Interviewer: The starting design is a 70-residue minibinder against an SRPBCC family protein from Legionella qingyii.

The target sequence is: MPMEVGIEIHKPMSRLVNFVAQQKNMPLWTCHQSIIATKHGYYEIRSRSRYSLDTKIKKIDESTACIIYKWVHSTYEYQVCIYITKINLKKSYIYMHMTDKKFIPVFKSELRVLKSILEKKDYPEKQRDYLKINRHHIHIYKTF

The binder starts as: GSWSFSIDSSSFSPEQRRIFEEFEEFYPEITKPFPPPETLEELLAEVQEYLRILAFYLDAYGIDLDDLLS

Computed backbone of the complex, before any changes:
Amino acid sequence: MPMEVGIEIHKPMSRLVNFVAQQKNMPLWTCHQSIIATKHGYYEIRSRSRYSLDTKIKKIDESTACIIYKWVHSTYEYQVCIYITKINLKKSYIYMHMTDKKFIPVFKSELRVLKSILEKKDYPEKQRDYLKINRHHIHIYKTF
Amino acid sequence: GSWSFSIDSSSFSPEQRRIFEEFEEFYPEITKPFPPPETLEELLAEVQEYLRILAFYLDAYGIDLDDLLS
Repeated sequence: MPMEVGIEIHKPMSRLVNFVAQQKNMPLWTCHQSIIATKHGYYEIRSRSRYSLDTKIKKIDESTACIIYKWVHSTYEYQVCIYITKINLKKSYIYMHMTDKKFIPVFKSELRVLKSILEKKDYPEKQRDYLKINRHHIHIYKTF
Repeated sequence: GSWSFSIDSSSFSPEQRRIFEEFEEFYPEITKPFPPPETLEELLAEVQEYLRILAFYLDAYGIDLDDLLS
């Protein structure tokens, strides 16, 4: 059974849709940090790979929209659908149907960051050097 | 050959270990299309990304990465 994972955000639906649908905003609230804009569109760079990244807004009805993100690299294609629904003029609900429980924690964290940004409870965007802070717990080795 | 890394989890509590093992099943699903790193520089960039995503994951459980790895 797919699980619904979502959060209530105290902002109008249009505010959520406009923010979430813009690829340039993804590094602000998701684990997708390396989003670049070019004359040919948006791309995500992850490690050593470049993925074409498209978004699409699908209006389901007056009170519900689906934001579709689509990554493409060579023949590989991956798609995510995030639903945004109107609760009232000042409140919205944003959610995803998740079939794999392993993805739930990261999405919950992303939603909490999104809520904080949209409700003006800013997260300072300071780049942490996680490797320097945690070097002592990481064993690095070469495989042959 | 290629470069790899691992996390010292020997001091994790049973709850921390369960959550870490859950993350370890999650993380490969988002890195499947990426080839393994061939240089140390590439590995270090991957470790930075891994730790950032782990911090994101742990936040859902109210766990601070620095506390986990202290």

How does it sit?

Designer: Its first strand pairs with the target's strand from H139 to T143. Binder F26 rests on the target's K102, F103 and V106, and binder F34 on a patch around R46. The second helix runs past the target's Y130, L131 and S109. All structures and binding effects here are predicted by computation, not measured in a laboratory.

Interviewer: What happens with F26→W + L51→W?

Designer: Predicted binding is weaker, and no reliable pose emerges. Binder F26 lies against the target's F103 and its neighbors, and L51 against Y130 and I138. Tryptophan may crowd either site, but this variant cannot say which.

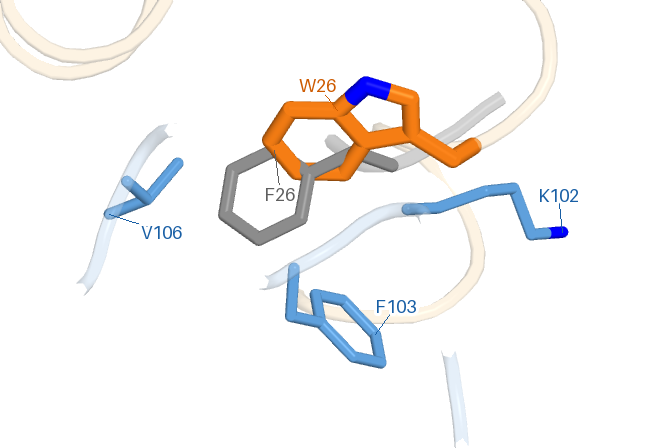
F26→W near target K102, F103 and V106, with the old side chain gray, the new one orange and target residues blue. Only one of the repeated predictions is pictured each time, with dashes for its possible hydrogen bonds; only those that persist from model to model count as bonds in the text.

Interviewer: And S4→A + Q48→R?

Designer: Predicted binding is improved, making this the current lead. Position 4 still pairs with target Y141 through its backbone. Binder Q48 hydrogen-bonds to the target backbone at R128, Y130 and L131, whereas arginine forms a salt bridge with D129 and rests on L131. That charge pairing may help, though it is not tested alone.

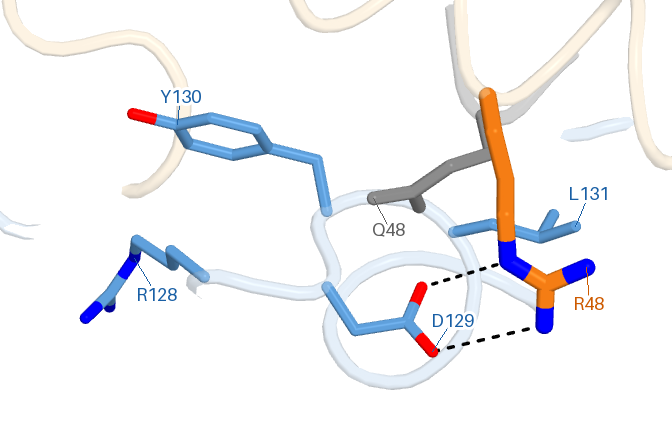
Q48→R beside target R128, D129, Y130 and L131.

Interviewer: How does S2→Y + L51→K fare?

Designer: It is far inferior by the score, with no dependable placement. Binder S2 hydrogen-bonds to target T143, while L51 nestles against Y130, L131 and I138. Burying a charge there is probably costly, although the tyrosine could also contribute.

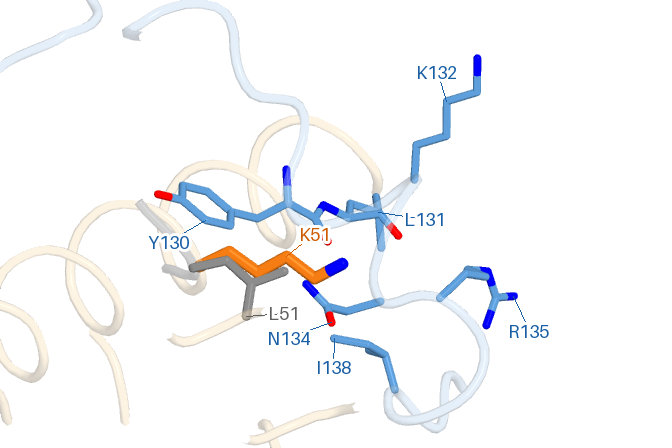
L51→K, overlaid on the earlier pose, near target Y130, L131 and I138.

Interviewer: What about F5→E + E49→T?

Designer: Predicted binding is much weaker, and the pose is uncertain. Binder F5 touches target I138, a hydrophobic partner ill suited to glutamate. Threonine, being uncharged, cannot reproduce binder E49's salt bridge with target R46. Either could matter.

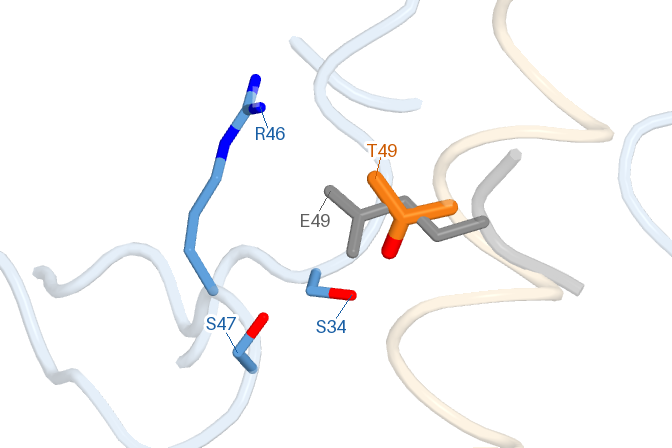
E49→T, overlaid on the earlier pose, near target S34, R46 and S47.

Interviewer: Suppose we take E38→D + L43→Y.

Designer: Predicted binding is reduced. Aspartate turns a glancing contact with target R48 into a salt bridge, and tyrosine keeps leucine's contact with target I140. Binder W3 loses I140, however, perhaps displaced by the larger ring.

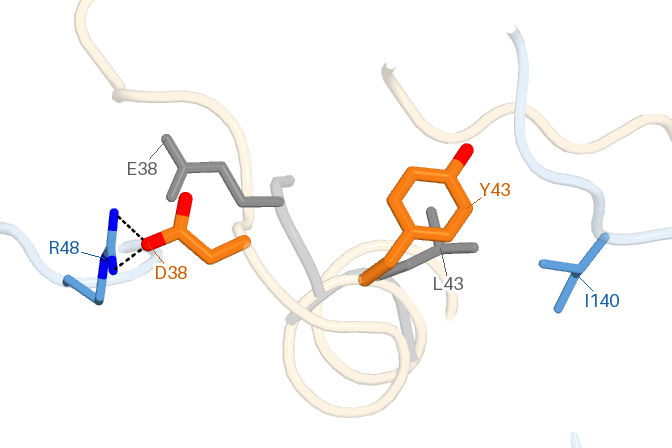
E38→D + L43→Y with target R48 and I140.

Interviewer: What does E25→R + L69→I do?

Designer: That variant is inferior by the score. Binder E25 only grazes target K102, and arginine, sharing the lysine's charge, finds no lasting partner. Isoleucine stays against target N134 and H137 but lacks leucine's backbone hydrogen bond to H137. Both are plausible costs.

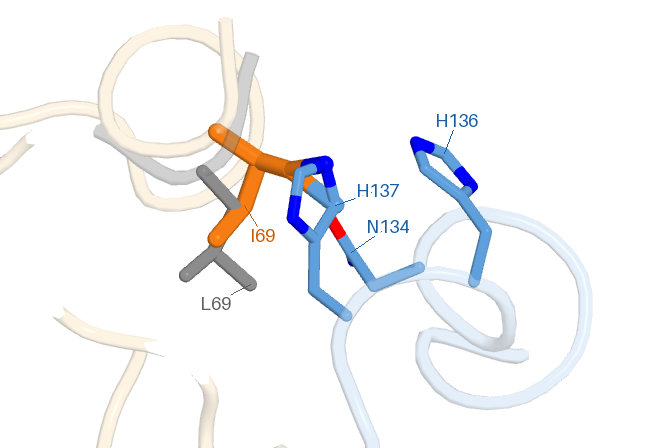
L69→I beside target N134, H136 and H137.

Interviewer: And R48→K + R52→E?

Designer: Predicted binding is weaker. Lysine keeps the charge but holds neither of the arginine's contacts, with target D129 and L131. At binder position 52, packing against target Q33 dwindles to a light touch. Charge alone seems insufficient to preserve the salt bridge, though the glutamate may also disturb it.

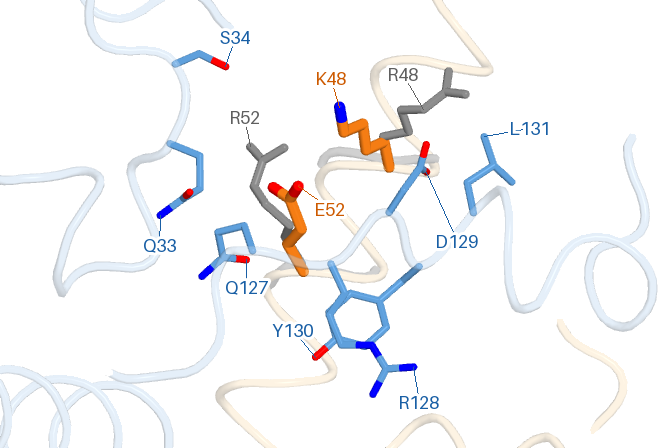
R48→K + R52→E near target Q33, D129, Y130 and L131.

Interviewer: Where does F56→I + L65→Q land?

Designer: Far below the current lead by the score. Binder F56 spans the target's W29, T30, C31, S109 and E110, while isoleucine reaches only V106. Glutamine at 65 retains the contact with target Y130. Losing the broad aromatic face is the likelier cause.

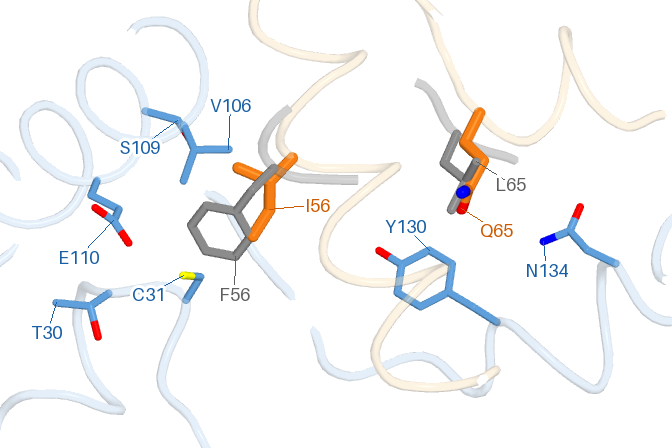
F56→I + L65→Q near target T30, C31, V106, S109 and Y130.

Interviewer: What comes of F26→W + D59→K?

Designer: Predicted binding is stronger, and this becomes the current lead. Tryptophan keeps the target's F103 and V106 and trades K102 for C31. Lysine gives up aspartate's salt bridge with target R112 without a steady replacement. The pose shifts, bringing binder F12 onto target L131 and I133, and binder Q16 to D129. Neither substitution can take sole credit, but W26 can be accommodated, which casts suspicion on L51→W earlier.

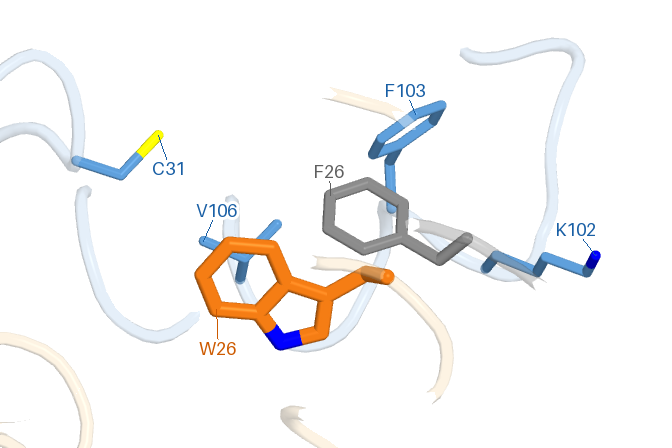
F26→W with target C31, K102, F103 and V106.

Interviewer: How about A4→S + Y57→F?

Designer: Predicted binding is sharply reduced. Serine keeps the pairing with target Y141 and adds a hydrogen bond. Binder Y57 touches target V106 and S109, but phenylalanine keeps only S109. The missing hydroxyl may matter, though the contacts hardly explain so large a drop.

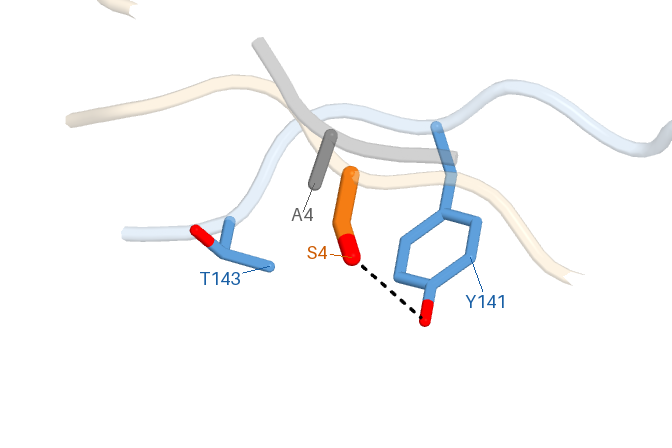
A4→S beside target Y141 and T143.

Interviewer: And S2→T + A4→S + E46→D?

Designer: This one is superior by the score, so all three carry forward. Binder positions 2 and 4 keep their backbone pairing with target T143 and Y141. Position 46 exchanges a hydrogen bond to target S47 for a salt bridge with target R48, a possible source of the gain. Serine's acceptability here points toward Y57→F as the previous variant's problem.

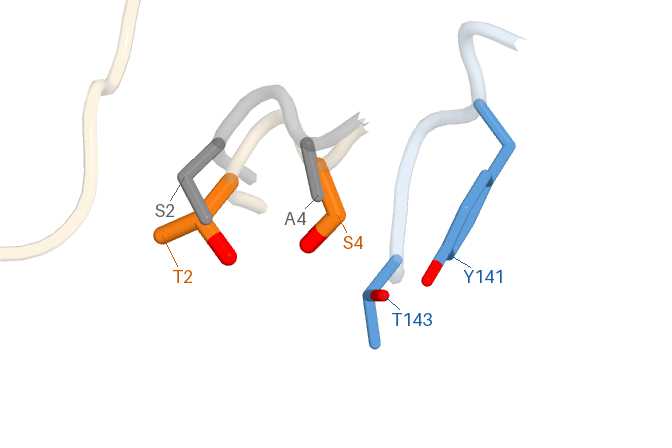
S2→T and A4→S alongside target Y141 and T143.

Interviewer: What follows from L43→A + L65→F?

Designer: Predicted binding is essentially unchanged, and the current lead stays. Alanine nearly loses touch with target I140, while binder F5 picks up that contact. Phenylalanine at 65 rests on target L131 and I133 as leucine does. The sites may tolerate these sizes, or the effects may cancel.

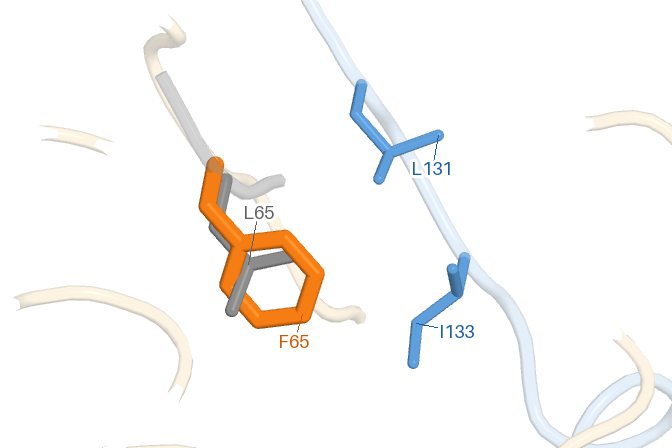
L65→F against target L131 and I133.

Interviewer: What about Q16→V + F56→H?

Designer: Predicted binding is far weaker. Valine cannot make binder Q16's hydrogen bonds to target D129 and the Y130 backbone. Histidine gains hydrogen bonds to target T30 and Q33 but loses phenylalanine's packing on C31 and E110. Position 56 may need a broad nonpolar ring, though the loss at 16 could weigh as heavily.

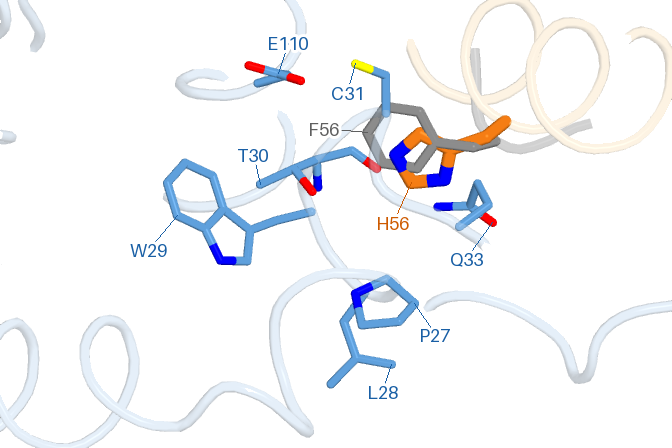
F56→H near target W29, T30, C31, Q33 and E110.

Interviewer: And E22→D + A60→G?

Designer: Predicted binding is improved, giving a new current lead. Aspartate stays on target P105. Alanine only skims target S109, R112 and V113, whereas glycine's backbone hydrogen-bonds to S109. Binder W26 also reaches target K102, and I53 reaches C31. Removing the methyl may let the helix settle closer, but its effect is not isolated.

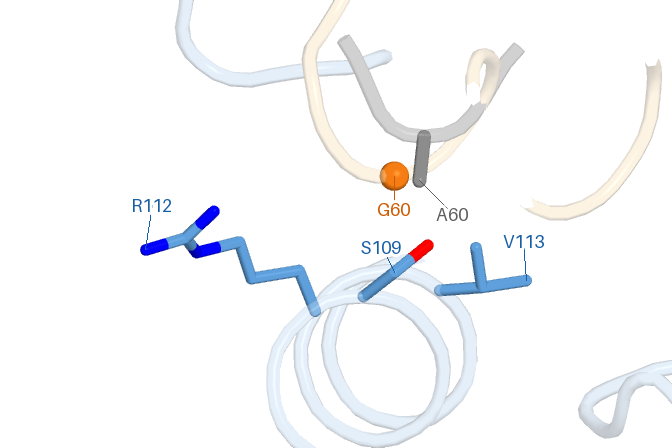
A60→G near target S109, R112 and V113.

Interviewer: How does F12→W + E42→D compare?

Designer: It is about level by the score and is not kept. Tryptophan covers the same target residues as phenylalanine, L131 and I133. The shorter acid still touches target R48 but loses the salt bridge, with no evident net cost.

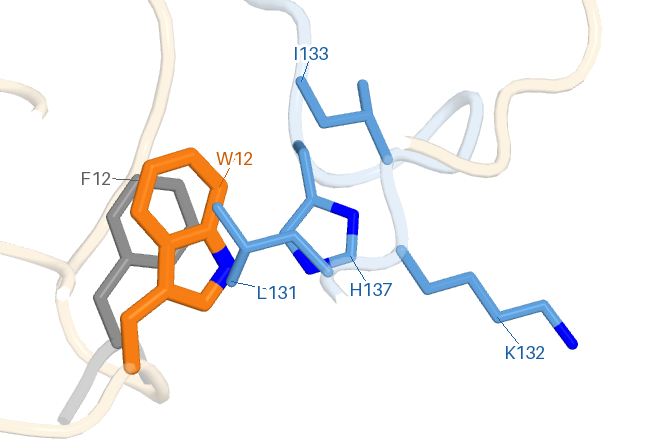
F12→W with target L131, K132, I133 and H137.

Interviewer: What happens with S6→M + K59→I + G62→R?

Designer: Predicted binding is greatly reduced. Methionine preserves the backbone pairing with target H139, and position 59 moves from target V113 to Y123. Arginine touches target Y130 but loses glycine's backbone pairing with D129. That loop may need glycine's flexibility, although any of the three could contribute.

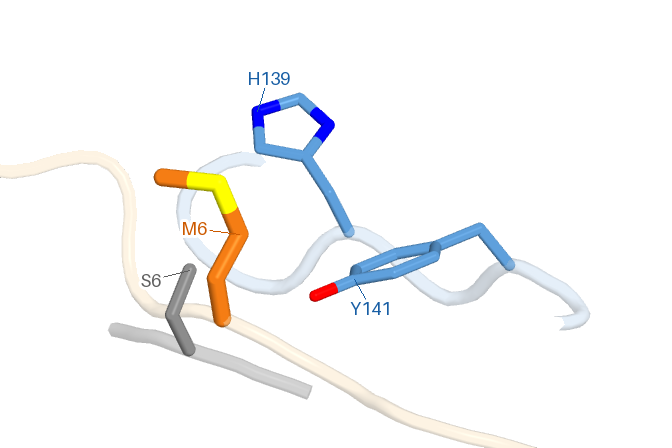
S6→M beside target H139 and Y141.

Interviewer: Which design is best overall?

Designer: The one reached with E22→D + A60→G, which is far superior to the start by the score and has a confidently predicted interface. Relative to the start, it carries S2→T + E22→D + F26→W + E46→D + Q48→R + D59→K + A60→G.

Its sequence is: GTWSFSIDSSSFSPEQRRIFEDFEEWYPEITKPFPPPETLEELLADVREYLRILAFYLKGYGIDLDDLLS

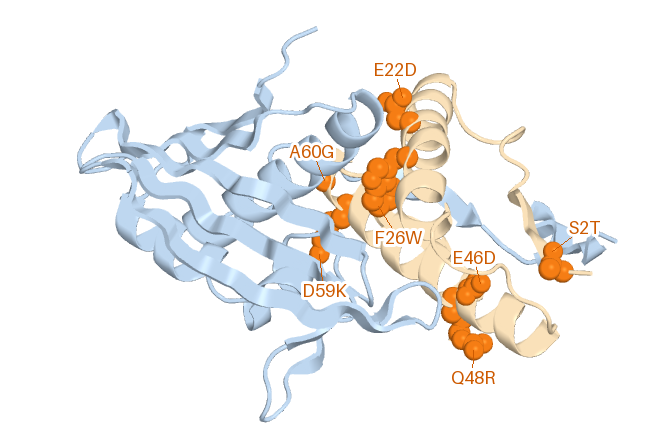
The final complex, with the target pale blue, the binder pale orange and side chains differing from the start as orange spheres.

Interviewer: So what does this target want from a binder?

Designer: The predictions favor backbone pairing on two fronts: binder T2, S4, S6 and D8 along target H137 to T143, and binder G62, D64, D66 and L68 along target D129 to I133. They favor hydrophobic side chains at binder 12, 51 and 65 around target L131 and I133, with Q16 supplying hydrogen bonds nearby. Aromatics suit binder 26, 56 and 57, facing target C31, F103 and V106. Acids at binder 42 and 46 complement target R48, and glycine suits 60, beside target S109. The binder's own R48 is retained but has no steady final contact.

Since the substitutions come in groups, the cautions are inferences. The predictions argue against bulk or charge at binder 51, charge at 5, smaller side chains at 56, removing the hydroxyl at 57, valine at 16 and arginine at 62.